# Side-chain edits in a minibinder against a Gemmatimonas response regulator

A tryptophan, able to offer both an aromatic face and a hydrogen bond, marks the binding site on this OmpR family two-component response regulator from Gemmatimonas. The site also includes basic side chains, a loop and a helix bearing exposed valines.

Target sequence: MEALVVDDDPAVVAWIARLLREDGWHVHVAASVREALLMIHRTPIQVAIVDFELPDGLGTEAVQSLRKTVPDAAILMLSGYSDDDAVVNGLMAGADDFMHKPVSASVLRARIAAVLRRHTMPDRLTVGDLRLDRQSRKLAGTNGEVQLTAKEFQLLATLMGRPGEVVARATLLADVWGYDFDPGTSVLDVALSRIRQKVSSVSAQSTIVSVRNVGVQITSH

Starting binder sequence: REELEEEVYRFIKELGEKAGIPYEDVEAFLENIFKHGDEEDIEELKKLDPEELKRLVDEFVERRR

All structures are computed, and changes in binding are judged by prediction rather than by experiment. Each round edits the reference, meaning the best design so far. The helical binder has 65 residues, and every residue cited with a higher number belongs to the target.

## The acidic loop and the contacts around Val190

Round 1 changes aspartate 38 to tyrosine and leucine 56 to lysine. Asp38, in a binder loop, forms a salt bridge with target Lys151, while Leu56 in helix 4 rests against Asp189 and Val190. Predicted affinity decreases sharply. The variant cannot be placed reliably on the target, and either the removed negative charge or the lost nonpolar contact could be responsible.

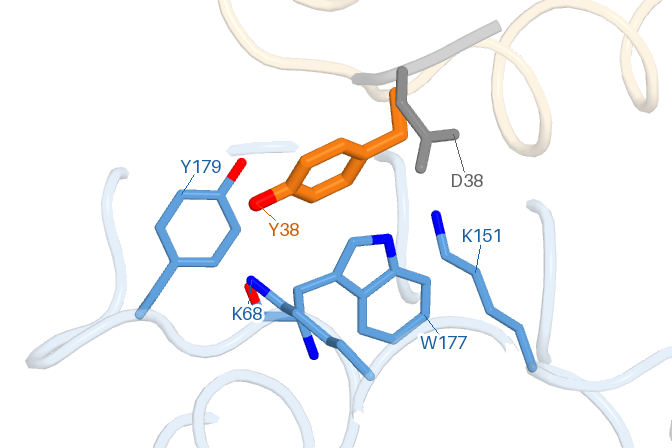
Aspartate 38 to tyrosine is overlaid on the reference pose near target Lys151, Trp177 and Tyr179, with the old side chain gray, the new one orange and target residues blue. Dashes in these pictures mark polar contacts in a single prediction; the text counts only contacts that most of the models share.

Round 2 changes leucine 56 to asparagine, at the same contact with Asp189 and Val190. The modelled interaction gets weaker. No dependable pose emerges, but a small polar amide is probably a poor substitute for leucine against a valine.

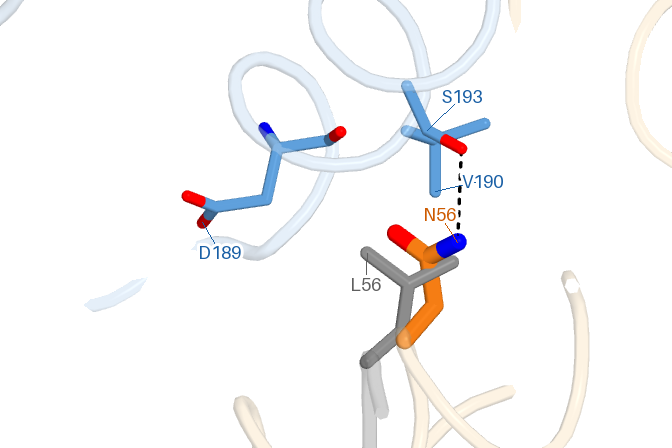
Leucine 56 to asparagine is shown with target Asp189, Val190 and Ser193.

Round 3 edits helix 3, changing leucine 45 to isoleucine and lysine 47 to asparagine. Leu45 touches Val190, and Lys47 lies against Arg194. Predicted affinity is essentially unchanged, so the starting design remains the reference. Ile45 has no consistent partner, whereas Asn47 stays against Arg194 and adds a backbone hydrogen bond to it. Binder Glu40 and Glu44 also gain packing against Thr149, so gains and losses may cancel.

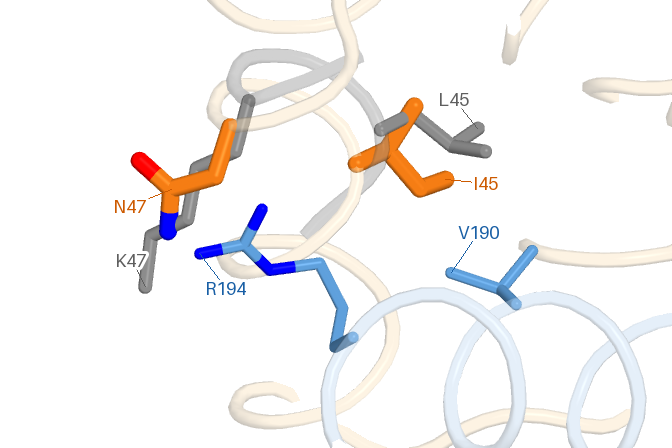
Leucine 45 to isoleucine and lysine 47 to asparagine appear beside target Val190 and Arg194.

## Helices 2 and 4 along the target's loop and helix

Round 4 changes asparagine 32 to aspartate in helix 2. Asn32 sits against Thr185, hydrogen bonding to it and to the backbone of Gly184 and Ser186. The result is a large predicted gain, and this variant becomes the reference. Asp32 keeps these contacts except the Gly184 bond, while binder Phe29 now reaches Val190 and Arg63 meets Gly184. Because Ser186 lies where a target helix begins, the carboxylate plausibly caps that helix, accepting a hydrogen bond from an exposed backbone NH more strongly than a neutral amide can.

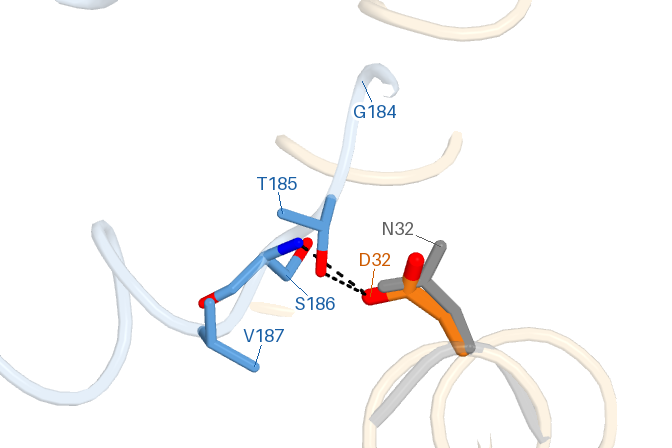
Asparagine 32 to aspartate is shown by target Gly184, Thr185 and Ser186, with the earlier binder overlaid on the new pose.

Round 5 changes aspartate 32 to tyrosine, replacing the partner of Thr185 and the Ser186 backbone. The edit is predicted to impair binding severely. The pose is uncertain, but a bulky neutral ring is unlikely to reproduce the close hydrogen bonds of aspartate or asparagine.

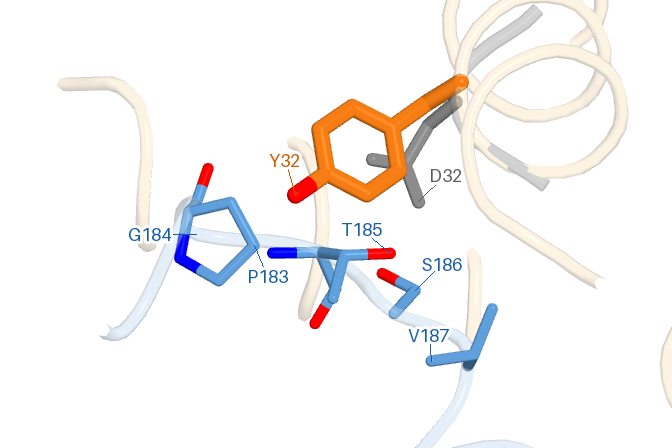
Aspartate 32 to tyrosine is overlaid on the reference pose near target Gly184, Thr185 and Ser186.

In round 6, the sole edit is leucine 56 to lysine, at the contact with Asp189 and Val190. Predicted affinity is much lower. The binder finds no convincing placement, which suggests that any attraction to Asp189 fails to repay the cost of putting a charge against Val190. This edit could by itself account for the loss in round 1.

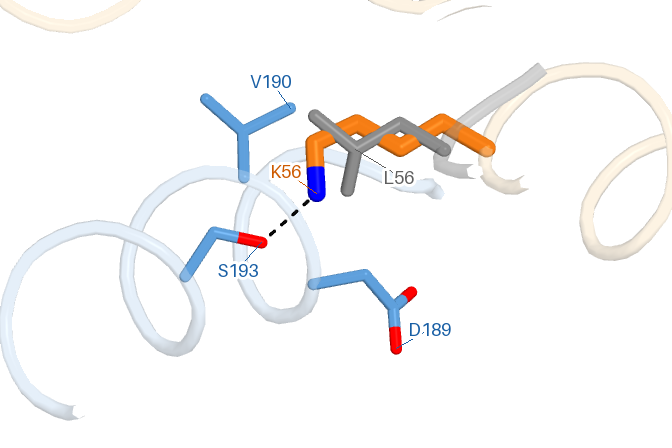
Leucine 56 to lysine is shown with target Asp189, Val190 and Ser193.

Round 7 changes histidine 36 to tyrosine in helix 2. His36 nestles against Tyr179, Pro183 and Thr185 of the target loop and makes a backbone hydrogen bond to Tyr179. The modelled interaction gets stronger, and Tyr36 joins Asp32 in the reference. The partners stay the same, so the contacts alone do not explain the gain, although the larger ring may cover the loop more fully.

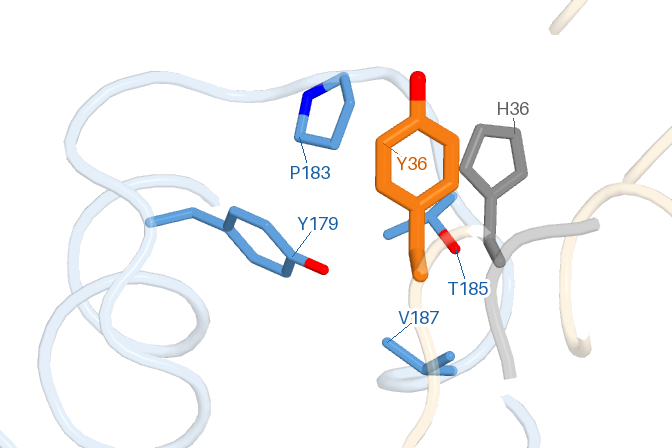
Histidine 36 to tyrosine appears among target Tyr179, Pro183 and Thr185.

## The valine-bearing helix and the binder's periphery

Round 8 combines lysine 47 to glutamate with leucine 56 to asparagine. Lys47 lies along Arg194, and Leu56 covers Asp189 and Val190. A large predicted loss follows. Glu47 still touches Arg194, but Asn56 retains only Val190, and binder Arg63 no longer rests against Arg169. Reduced packing may contribute, though this round cannot separate the edits.

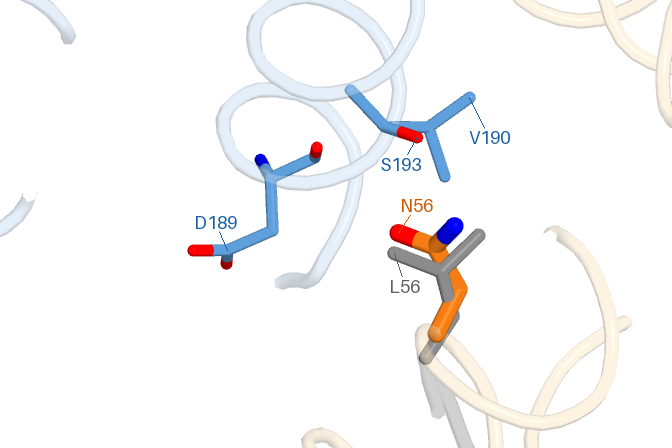
Leucine 56 to asparagine is drawn beside target Asp189, Val190 and Ser193.

Round 9 changes glycine 37 to aspartate in the binder loop and phenylalanine 60 to isoleucine in helix 4. The original residues only graze Val187 and Ser186, respectively. The modelled interaction gets much weaker. In a shifted pose, Asp37 hydrogen bonds to Trp177, Ile60 contacts Ser186 and Asp189, and binder Glu40 pairs with Arg137. However, Asp32 loses its bond to the Ser186 backbone, and Tyr36 loses its Tyr179 hydrogen bond and Pro183 contact. The new interactions apparently cannot replace those around the target loop.

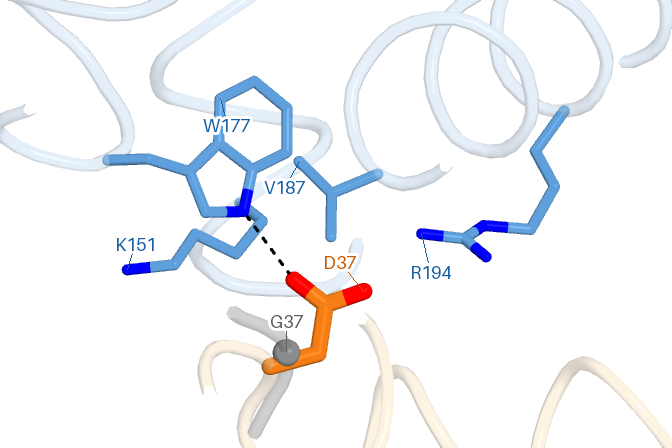
Glycine 37 to aspartate is shown near target Lys151, Trp177 and Val187, with the earlier binder overlaid on the new pose.

Round 10 changes tyrosine 23 to glutamate, at a helix 2 position without a lasting target contact. Predicted affinity holds about level, and the reference is kept. Glu23 also finds no partner, which probably explains the indifference.

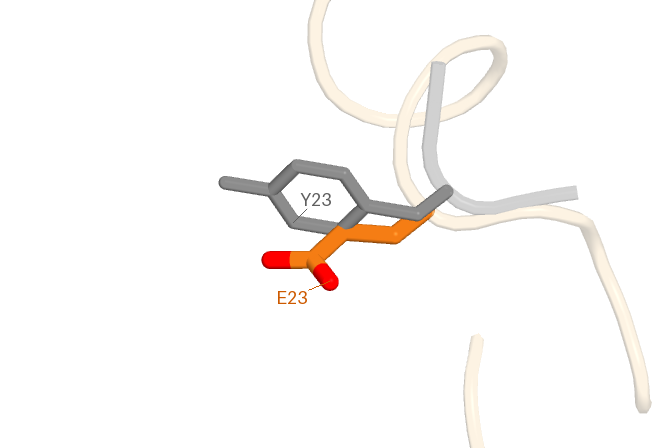
Tyrosine 23 to glutamate is shown with no target residue near enough to draw.

Round 11 changes glutamate 39 to isoleucine and lysine 47 to glutamate, both in helix 3. Glu39 has no regular partner, while Lys47 touches Arg194. Predicted affinity decreases steeply. There is no reliable pose to explain why. Glu47 now features in two large losses, although it might be expected to attract the arginine.

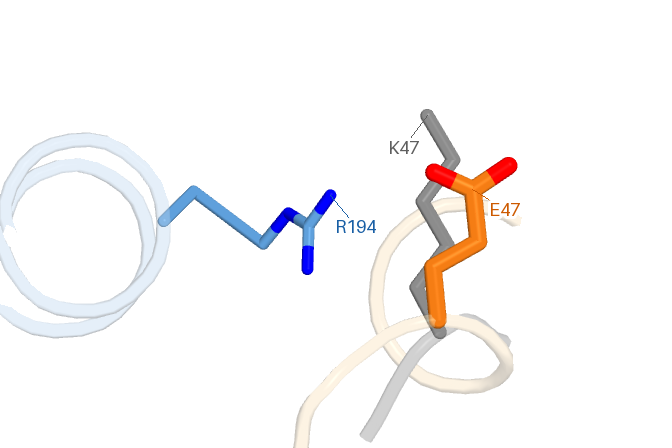
Lysine 47 to glutamate is overlaid on the reference pose beside target Arg194.

Round 12 changes phenylalanine 60 to leucine and glutamate 62 to valine in helix 4. Phe60 brushes Ser186, and Glu62 forms a salt bridge with Arg212. The modelled interaction is about as strong as before, and neither edit is retained. Leu60 lightly contacts Gly184 and Ser186, while Val62 loses touch with the target. The Arg212 bridge therefore seems dispensable, as solvent-exposed ion pairs often are.

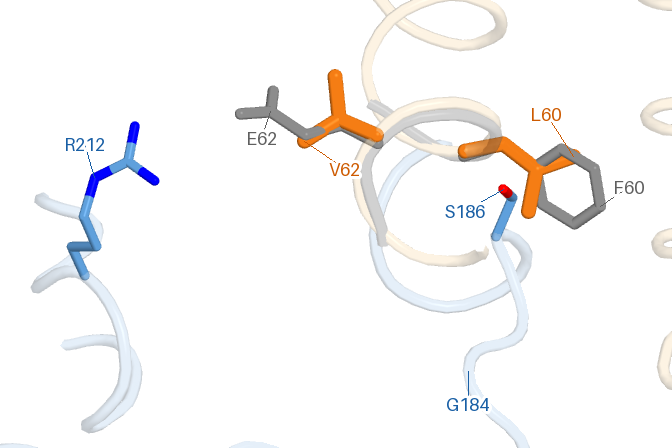
Phenylalanine 60 to leucine and glutamate 62 to valine appear with target Gly184, Ser186 and Arg212.

Round 13 applies leucine 56 to asparagine alone to the reference carrying Asp32 and Tyr36, where Leu56 still meets Asp189 and Val190. Predicted affinity is lower. Asn56 contacts only Val190, again consistent with a need for nonpolar bulk. Round 8 loses more from this same reference, suggesting that Glu47 adds a cost there.

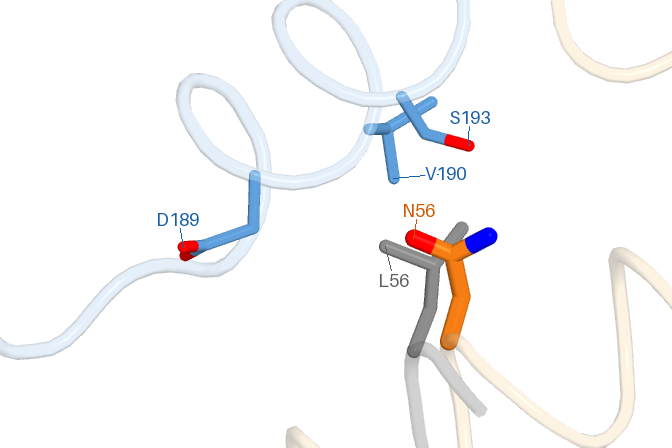
Leucine 56 to asparagine is shown facing target Asp189, Val190 and Ser193.

## The acidic face of helix 3

Round 14 changes aspartate 41 to asparagine. Asp41 sits against Lys151, Trp177 and Val187, forming a salt bridge with the lysine and a hydrogen bond with the tryptophan. The predicted loss is large. Asn41 keeps only the Trp177 bond. Binder Asp38 also loses its bridge to Lys151, and Glu40 loses its Thr149 hydrogen bond and Lys151 contact. New packing of Tyr36 with Val88 and Glu44 with Arg194 does not compensate. Since the two side chains are similar in size, the charge at position 41 probably organizes this cluster.

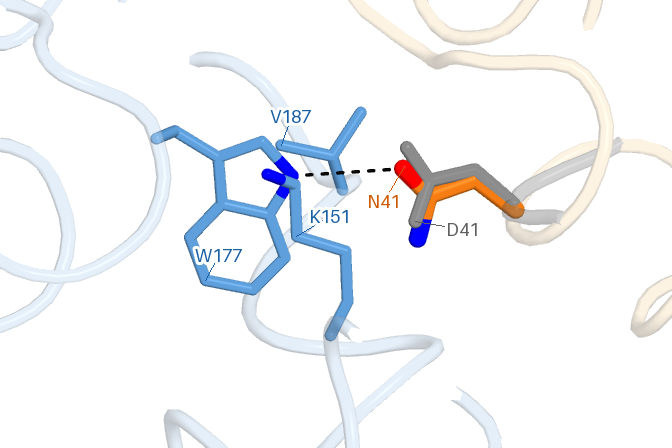
Aspartate 41 to asparagine is shown with target Lys151, Trp177 and Val187, with the earlier binder overlaid on the new pose.

Round 15 changes aspartate 25 to glutamate and glutamate 44 to aspartate. Asp25 in helix 2 has no stable target contact, whereas Glu44 forms a salt bridge with Arg194 but lies near the like-charged Glu152. Predicted affinity increases, and both edits enter the reference. Glu25 remains without a partner, and Asp44 loses the bridge while staying near Glu152. Binder Glu40 also approaches Glu152, Asp41 loses packing against Lys151 and Val187, and Arg63 loses a hydrogen bond to the Gly184 backbone. These contacts do not explain the gain, and neither edit can be credited alone.

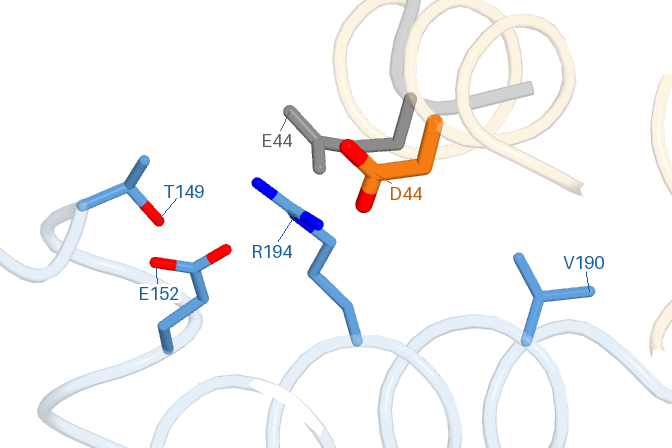
Glutamate 44 to aspartate appears among target Thr149, Glu152, Val190 and Arg194.

## The interface as a whole

The best design comes from round 15 and carries aspartate 25 to glutamate, asparagine 32 to aspartate, histidine 36 to tyrosine and glutamate 44 to aspartate. Its predicted affinity is much higher than that of the starting design, and its interface is modelled with confidence.

Final binder sequence: REELEEEVYRFIKELGEKAGIPYEEVEAFLEDIFKYGDEEDIEDLKKLDPEELKRLVDEFVERRR

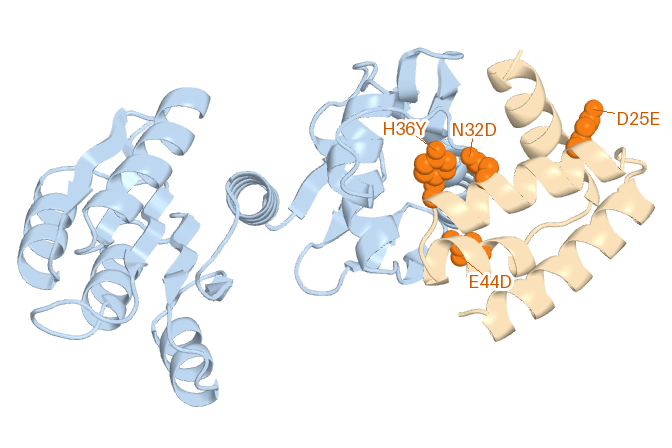
The final complex has the target in pale blue and the binder in pale orange, with side chains that differ from the start as orange spheres.

The predictions favor a binder with aspartate at position 32 against Thr185 and the Ser186 backbone, tyrosine at 36 against Tyr179 and Pro183, a negatively charged aspartate at 41 joining Lys151 and Trp177, and nonpolar leucine at 56 over Val190. Around these, binder Phe29, Ile33 and Leu45 cover the target's valines, Asp38 pairs with Lys151, and Arg63 pairs with Asp189.

They disfavor a bulky ring at 32, a neutral amide at 41, a polar or charged residue at 56 and probably glutamate at 47, along with edits that pull helix 2 from its contacts around the target loop. Positions 23 and 62 appear more tolerant. An additional contact or salt bridge is not by itself a reliable sign of higher predicted affinity.